Interviewer: What is the target?

Designer: CcdB, a bacterial toxin from Pseudomonadota that poisons DNA gyrase. The binder, a nanobody, faces a site made of strands, neighbouring loops and a helix near the target's C-terminus. Nothing here comes from an assay: a model predicts every structure and every effect on binding.

Interviewer: The target sequence is: MTQFDVRRTSEGALVIDCQSNLLRHLNTRLVVPLLPVDQFEVVARRLNPLFTIGETDYVMYTQFAATLTVNQLGEVVMNLDDDSLAIIGALDVLVTGV

The starting nanobody is: QVQLQESGGGLVQPGGSLRLSCAASGDISSMNAVGWYRQAPGHQRELVAVKPTGLNAIYTESVKGRFTISRDNARKMVYLQMNSLKPEDTAVYYCNAMRLELIGGRWVLDSYWGQGTQVTVSS

Predicted starting complex, target first:
């Protein structure tokens, strides 16, 4: 498990695993939902960044950050470390308001 | 199903205040985010404020310090207090309530919108 892995749940939902690599031994992960852009009506660029995964654009629903147990998470689809500034920026908006 | 209805819009001078109200037809306590969005003519709908359950409210930069979102689950109400209004705040304001849950390994999204209330700020 690596920070910013995009993981698929057992029934195909996508999440970004935002948990620090220093805390990967915990049985829980802090995750943020990813949903296809055509299902999203918000224009809050910093809070809800877009990422291309495969051939589909997904929106990071940062305001719905949640904790899942490790056994709820399936395969790693890709890793978004190259986008870490956008992901951390969105989390900063959620946590600190800045 | 939940229906939302906004009220409290109107014409106000720059520097004035308005309080928008959003009445829900049913229980909103299970909605894990409530929010206000606005749309000016010729523009996309944009976030004004969102309040996730259990977390601080988030505001678009142009309204920080001037607008305050609040929620009263018992009265099924969402509010937006708007102070120090500017002409740039002129728009139709929409209330939103959302629930996004992981059910059986799938994301289930419920999103409800009001009809909108016009806010006009002009000198």
């Amino acid at each position: 498990m690596t920070q910013f892995d995009v993981r698929r749940t057992s029934e195909g939902a996508l999440v970004i695993d935002c948990q620090s690599n220093l805390l990967r031994h915990l049985n829980t992960r802090l995750v943020v939902p990813l949903l296809p852009v055509d299902q999203f009506e918000v224009v809050a660029r910093r809070l809800n960044p877009l990422f291309t995964i495969g051939e589909t654009d997904y929106v990071m629903y940062t305001q719905f950050a949640a904790t899942l147990t490790v056994n709820q998470l399936g395969e790693v689809v890709m890793n978004l470390d190259d986008d870490s500034l956008a992901i951390i920026g969105a989390l900063d908006v959620l946590v600190t308001g800045v | 199903q939940v229906q939302l209805q906004e009220s409290g819009g109107g014409l106000v001078q720059p520097g004035g205040s308005l309080r928008l109200s959003c009445a829900a037809s049913g229980d909103i306590s299970s909605m894990n985010a409530v929010g206000w969005y606005r749309q000016a003519p010729g523009h996309q709908r944009e976030l004004v404020a969102v309040k996730p359950t259990g977390l601080n409210a988030i505001y678009t930069e142009s309204v920080k310090g001037r607008f305050t979102i609040s929620r009263d689950n018992a009265r099924k109400m969402v509010y937006l207090q708007m102070n120090s209004l500017k002409p740039e705040d002129t728009a139709v304001y929409y209330c939103n309530a959302m629930r996004l849950e992981l059910i059986g390994g799938r994301w289930v999204l419920d999103s409800y919108w009001g009809q909108g209330t016009q806010v006009t700020v002009s000198s």

How do they meet?

Designer: Numbering runs sequentially along each chain, without an antibody scheme. The binder's CDR1 touches target F64, CDR2 reaches target L47 and L94, and CDR3 lies across the strands around target A13, P33 and L35. Mutations are always in the binder, and each variant is compared with the reference, the best design so far.

Interviewer: What happens to binding in the I58V/L100G/R106F/L109R variant?

Designer: It likely drops sharply, with no reliable pose. In the reference, binder L100 rests on target P33, L35, Y61 and F64. Glycine strips away that hydrophobic side chain, a plausible cause, though the other mutations may contribute. We keep the starting design.

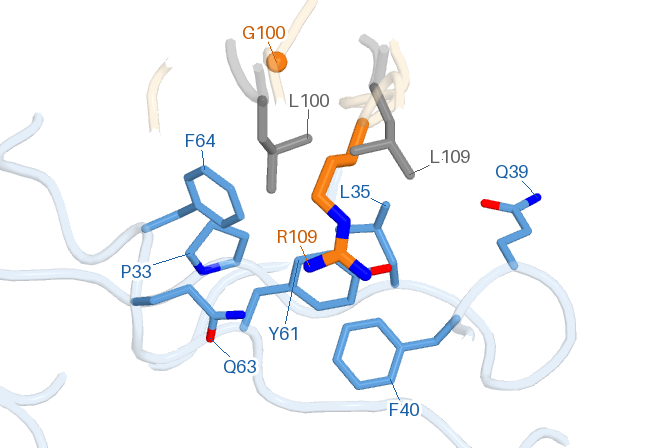
L100G and L109R overlaid on the earlier pose near target P33, L35, Y61 and F64, with old side chains gray, new ones orange and target residues blue. Throughout, dashed lines are the polar contacts of just the one model drawn; some don't hold up in repeat predictions, and the text doesn't count them.

Interviewer: Tell me plainly whether A33V/G105N helps or harms binding.

Designer: It is predicted to harm it badly, and the pose becomes uncertain. Binder A33 touches target F64, while the backbone of binder G105 hydrogen-bonds to target T9. Glycine may permit a turn that asparagine disturbs, but this pair cannot separate the causes.

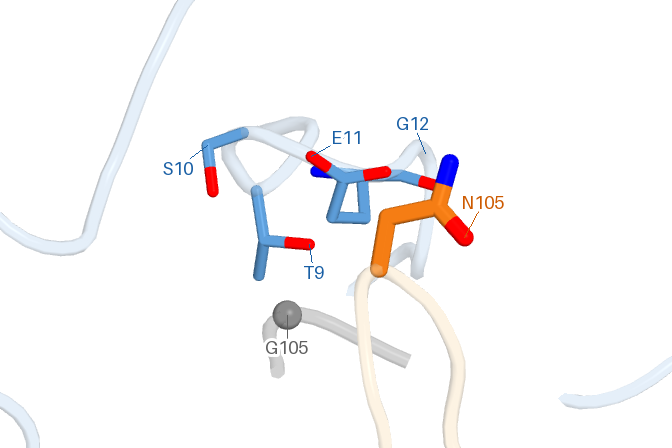
G105N overlaid on the earlier pose beside target T9, S10, E11 and G12.

Interviewer: What consequence does L100Y/R106H have?

Designer: Predicted binding becomes much weaker, without a dependable complex. Tyrosine may be too bulky for the place binder L100 occupies, and histidine gives up the reliable positive charge of binder R106 beside target E11.

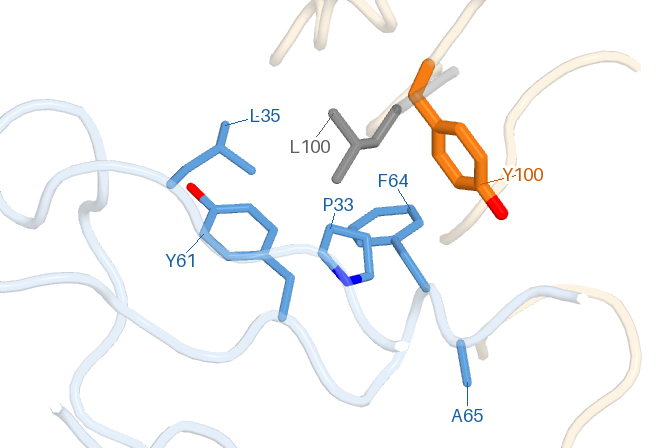
L100Y overlaid on the earlier pose among target P33, L35, Y61 and F64.

Interviewer: What happens with A33V/L109G?

Designer: Binding likely goes up, and this becomes the reference. Valine keeps the contact with target F64 and extends to Q63. Binder position 109 trades a glancing touch on target L35 and Y61 for one on F40. Binder I58 also gains target V93, and binder M98 gains target F40 and V43. Neither mutation earns sole credit, but G105N now looks the likelier problem in the earlier pair.

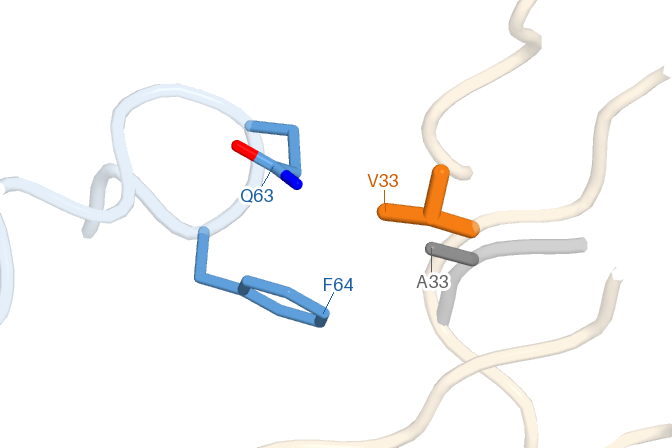
A33V beside target Q63 and F64.

Interviewer: Does I58L/M98W/R99Y/G105R help or harm?

Designer: It harms greatly in the prediction, which settles on no clear pose. Tryptophan may crowd the space binder M98 fills against target F40, V43 and F64. Arginine also replaces binder G105, whose backbone bonds to target T9 and A13. The blame could lie with any of the mutations.

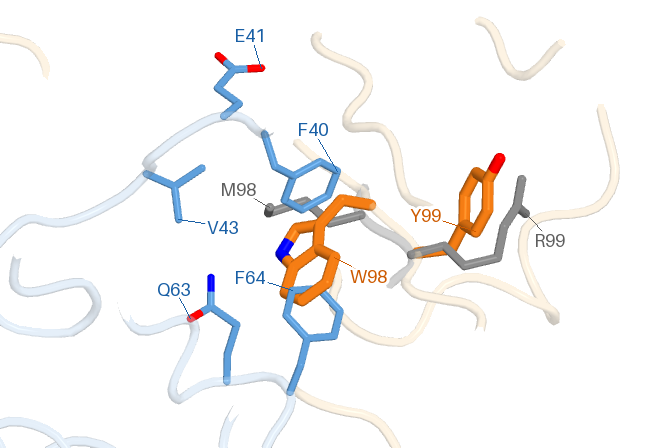
M98W and R99Y overlaid on the earlier pose near target F40, E41, V43 and F64.

Interviewer: What follows from V33L/N96V/L100I/S111R?

Designer: Much weaker predicted binding, with the placement in doubt. Binder S111 touches target F40 and hydrogen-bonds to E41. Arginine suits that glutamate in charge but may be too long, and isoleucine at binder position 100 branches differently against target P33 and L35. These remain guesses.

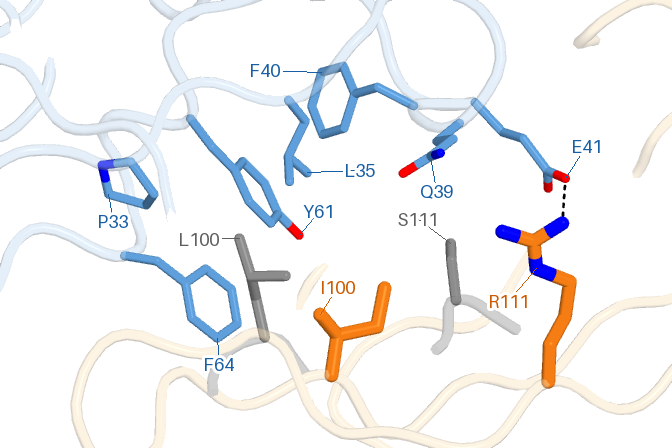
L100I and S111R near target P33, L35, F40 and E41.

Interviewer: What happens to binding with L100F/W107Y?

Designer: It likely falls steeply, and no convincing pose remains. Binder W107 covers target A13, V15, P33 and L35 and hydrogen-bonds to the backbone of L14. Tyrosine probably cannot reproduce that arrangement, while phenylalanine adds bulk over the same strand.

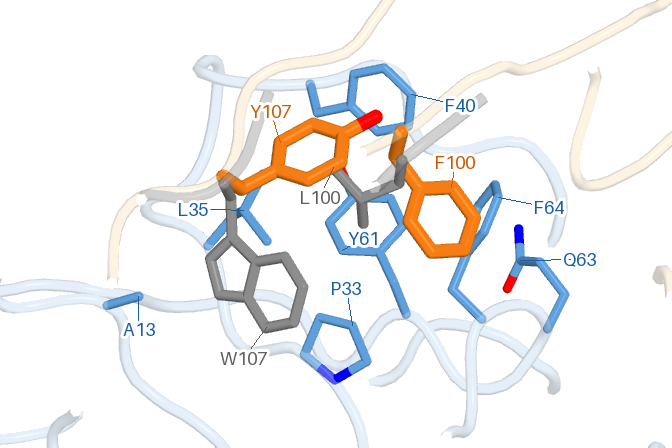
W107Y and L100F overlaid on the earlier pose near target A13, P33, L35 and F64.

Interviewer: Plainly, does L55W/G109L help or harm?

Designer: It helps, by the prediction, and becomes the reference. Binder L55 rests on target L94 alone, whereas tryptophan spans A65, L94 and V95, suggesting room for a broad hydrophobic ring. The restored binder L109 meets target Y61. Binder Y37 and R45 pick up target V42, and binder P52 reaches target Q63, although contacts with target V43 fall away and binder M98 leaves target F40.

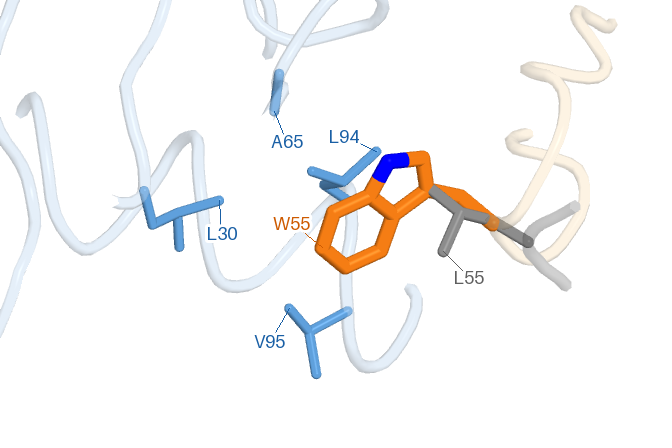
L55W among target L30, A65, L94 and V95.

Interviewer: What consequence does M98Q/E101R/L102V/I103V have?

Designer: Predicted binding becomes stronger, so all these mutations carry forward. Glutamine keeps methionine's contacts with target Y61 and F64 and adds a hydrogen bond to Y61. Binder position 102 shifts from target T9 to E11, while positions 101 and 103 stay without lasting contacts. The backbones of binder W107 and L109 now bond to target Q39, though binder G105 loses its bond to target T9. The new polar contacts may explain the gain, but no mutation is isolated.

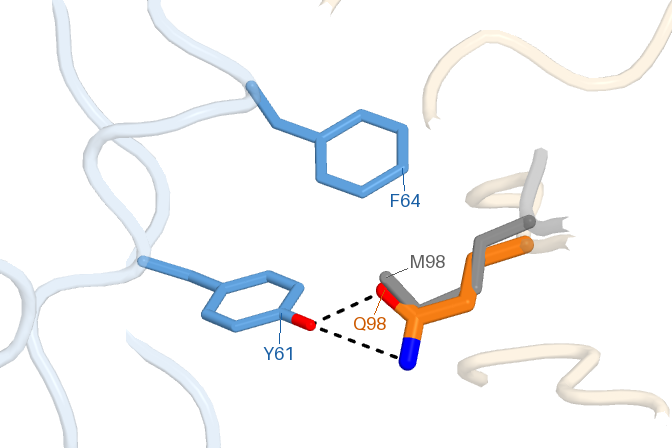
M98Q beside target Y61 and F64.

Interviewer: What happens in the I58V/R99I variant?

Designer: Binding likely goes far down, with no trustworthy pose. Binder I58 lies against target L47, V93 and L94, and the shorter valine may underfill that hydrophobic patch. Binder R99 only grazes target F64, so contacts say little about its part.

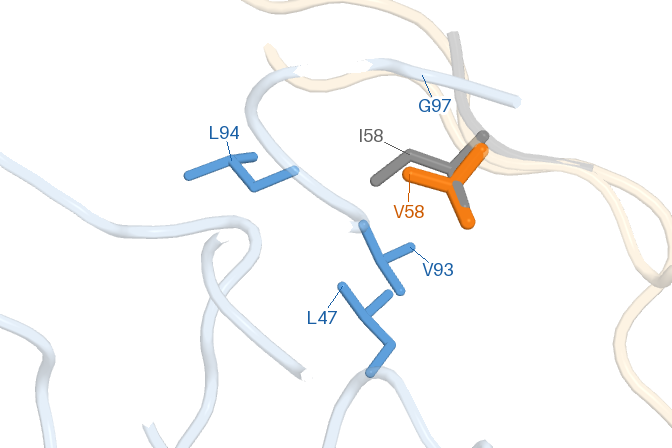
I58V overlaid on the earlier pose near target L47, V93 and L94.

Interviewer: Does L100M/L109S help or harm?

Designer: The model predicts severe harm and cannot place the binder reliably. Binder L109 now lies against target F40, Y61 and F64, an aromatic cluster that small, polar serine would cover poorly. Glycine was tolerated there, but before these contacts formed. Methionine at binder position 100 may contribute too.

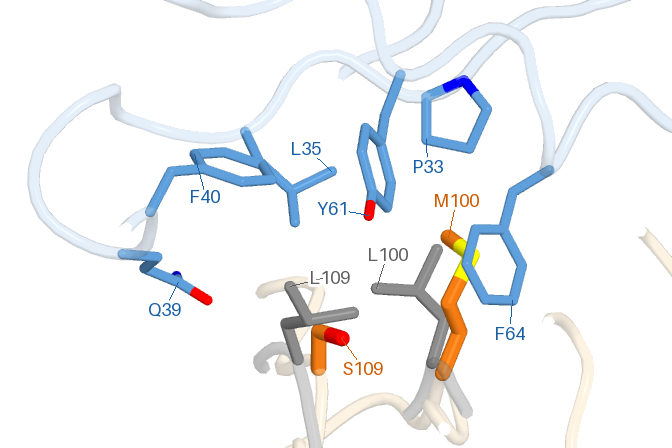
L100M and L109S overlaid on the earlier pose near target L35, F40, Y61 and F64.

Interviewer: What does V33A/R99K do to binding?

Designer: Essentially nothing, as predicted, so the reference stands. Alanine keeps target F64 but lets go of Q63, and lysine loses arginine's faint touch on F64. Binder Q98 also loses target F64, while binder L109 gains target L35. Valine therefore seems dispensable at binder position 33.

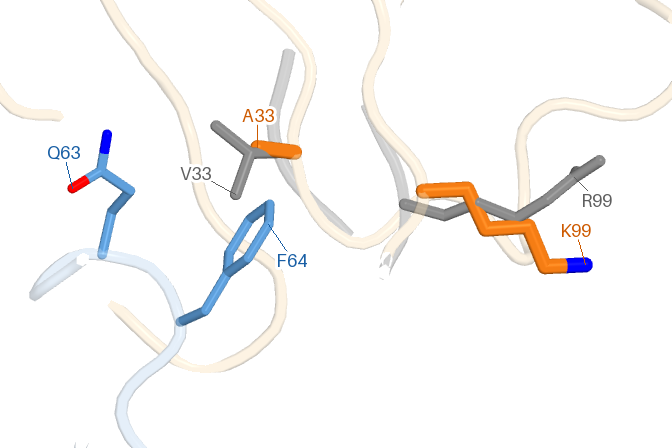
V33A and R99K near target Q63 and F64.

Interviewer: What happens with V33W/W107L?

Designer: Binding likely plummets, and the pose is unresolved. Tryptophan may not fit where binder V33 meets target Q63 and F64. Leucine at binder position 107 has neither the broad ring that covers target A13, P33 and L35 nor a side-chain donor for the L14 backbone.

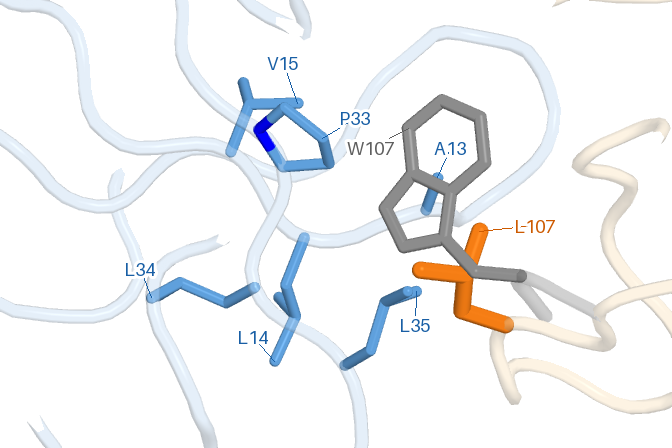
W107L near target A13, L14, P33 and L35.

Interviewer: Tell me whether L100K/V102D helps or harms.

Designer: It is expected to harm heavily, leaving no credible pose. Lysine brings a charge to the hydrophobic patch of target P33, L35 and F64, and aspartate puts a negative charge beside target E11. Either could be costly.

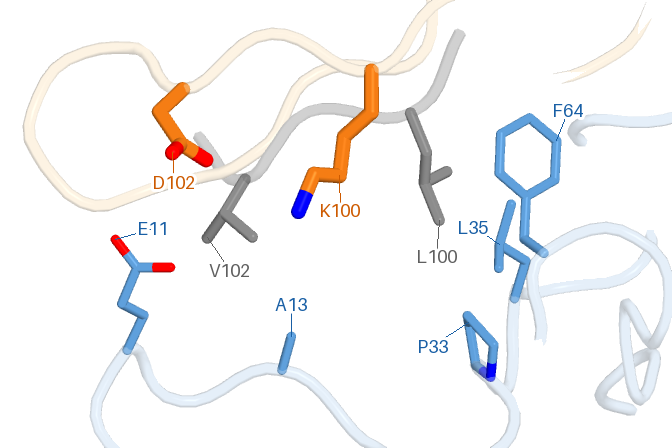
L100K and V102D overlaid on the earlier pose near target E11, P33, L35 and F64.

Interviewer: What consequence does N32V/I58L/R99V/V102Q have?

Designer: Modelled binding becomes far weaker, with no settled arrangement. The mutations disturb binder N32 on target F64, binder V102 on target E11 and binder I58 on target L47, V93 and L94. Isoleucine's shape may matter, but it never changes alone.

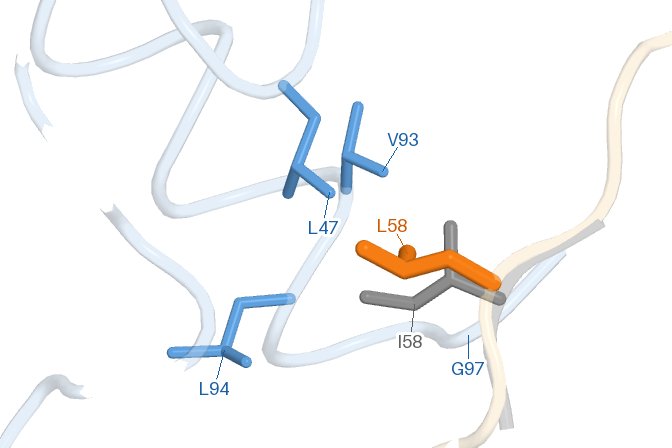
I58L overlaid on the earlier pose near target L47, V93 and L94.

Interviewer: What happens to binding with V33I/G105M?

Designer: It likely drops a long way, and the pose is doubtful. Isoleucine adds bulk against target Q63 and F64. Binder G105 only brushes target E11, G12 and A13, so if methionine is responsible, it may be through the loop's shape.

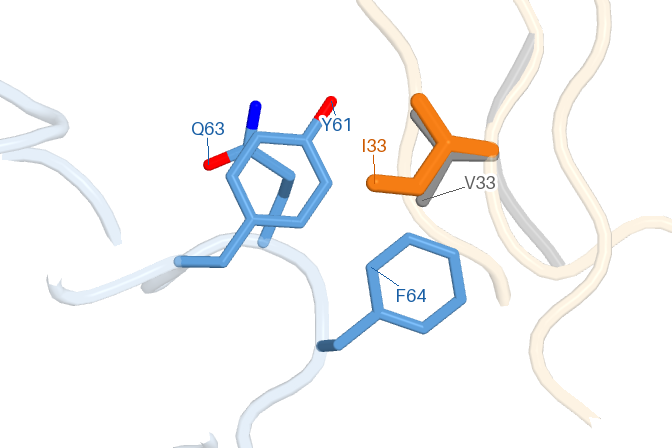
V33I overlaid on the earlier pose near target Y61, Q63 and F64.

Interviewer: Does Y59P/L109Y help or harm?

Designer: It harms greatly, according to the model, which finds no firm pose. Binder Y59 has no lasting target contact, but proline could distort the backbone next to binder I58. Tyrosine may also overfill the space against target F40, Y61 and F64.

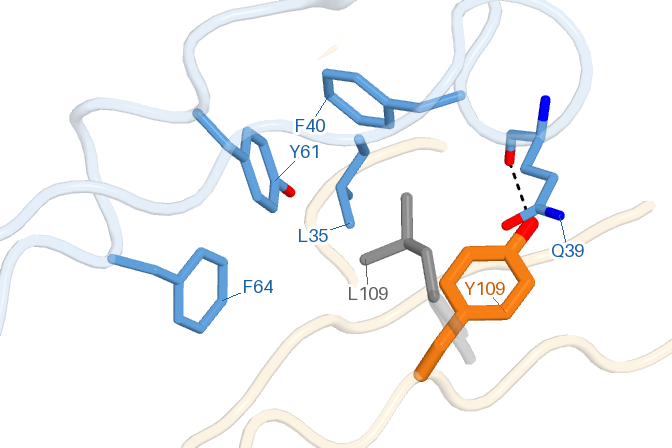
L109Y near target Q39, F40, Y61 and F64.

Interviewer: What consequence does P52G/L100M have?

Designer: Predicted binding becomes weaker, so the reference stays. Methionine keeps leucine's contacts with target P33, L35 and F64. Glycine loses proline's contact with target Q63, and binder W55 shifts from target A65 to Q63, perhaps because CDR2 loosens. Since methionine can hold a pose here, L109S looks the likelier cause of the earlier L100M/L109S collapse.

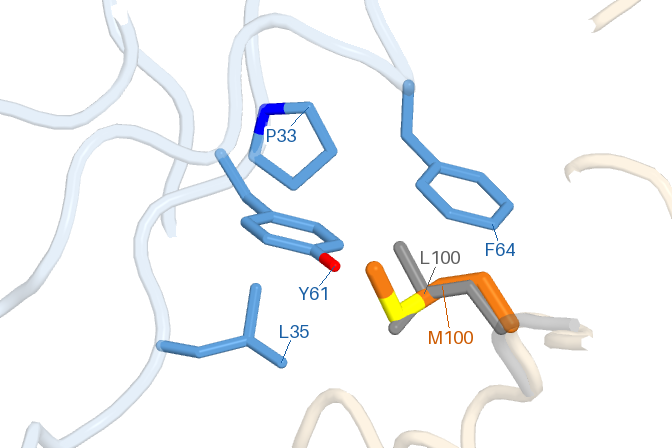
L100M among target P33, L35, Y61 and F64.

Interviewer: Which design is best overall?

Designer: The one carrying A33V/L55W/M98Q/E101R/L102V/I103V. It is predicted to bind far better than the start, with a confidently modelled interface.

Its sequence is: QVQLQESGGGLVQPGGSLRLSCAASGDISSMNVVGWYRQAPGHQRELVAVKPTGWNAIYTESVKGRFTISRDNARKMVYLQMNSLKPEDTAVYYCNAQRLRVVGGRWVLDSYWGQGTQVTVSS

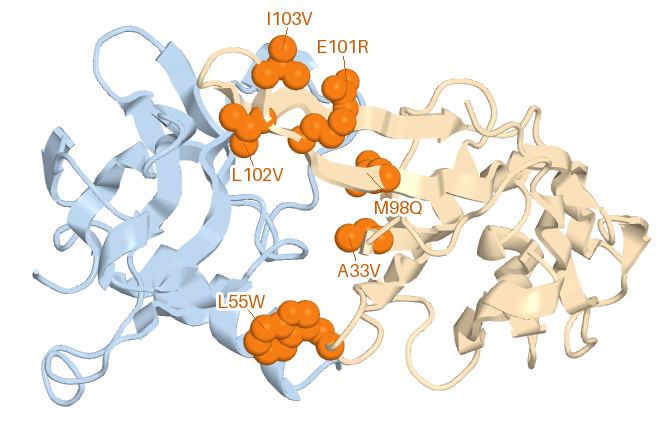
The whole final complex, with the target pale blue, the binder pale orange and side chains that differ from the start as orange spheres.

Interviewer: What does this target want from a binder?

Designer: The predictions favor well-fitted hydrophobic side chains, edged with hydrogen bonds. In CDR3, that means tryptophan at 107 over the target's strands, leucine at 100 on target P33, L35 and F64, and leucine at 109 against the target's aromatic cluster. Glutamine at 98 supplies a hydrogen bond to target Y61. In CDR2, they favor tryptophan at 55 and isoleucine at 58 around target L94, with proline at 52 on target Q63. Binder position 33 suits alanine or valine.

They disfavor replacing binder W107 or G105, enlarging position 33 beyond valine, putting a ring, a charge or glycine at 100, and placing an acid beside target E11. Because every variant combines mutations, these preferences for individual positions remain inferences.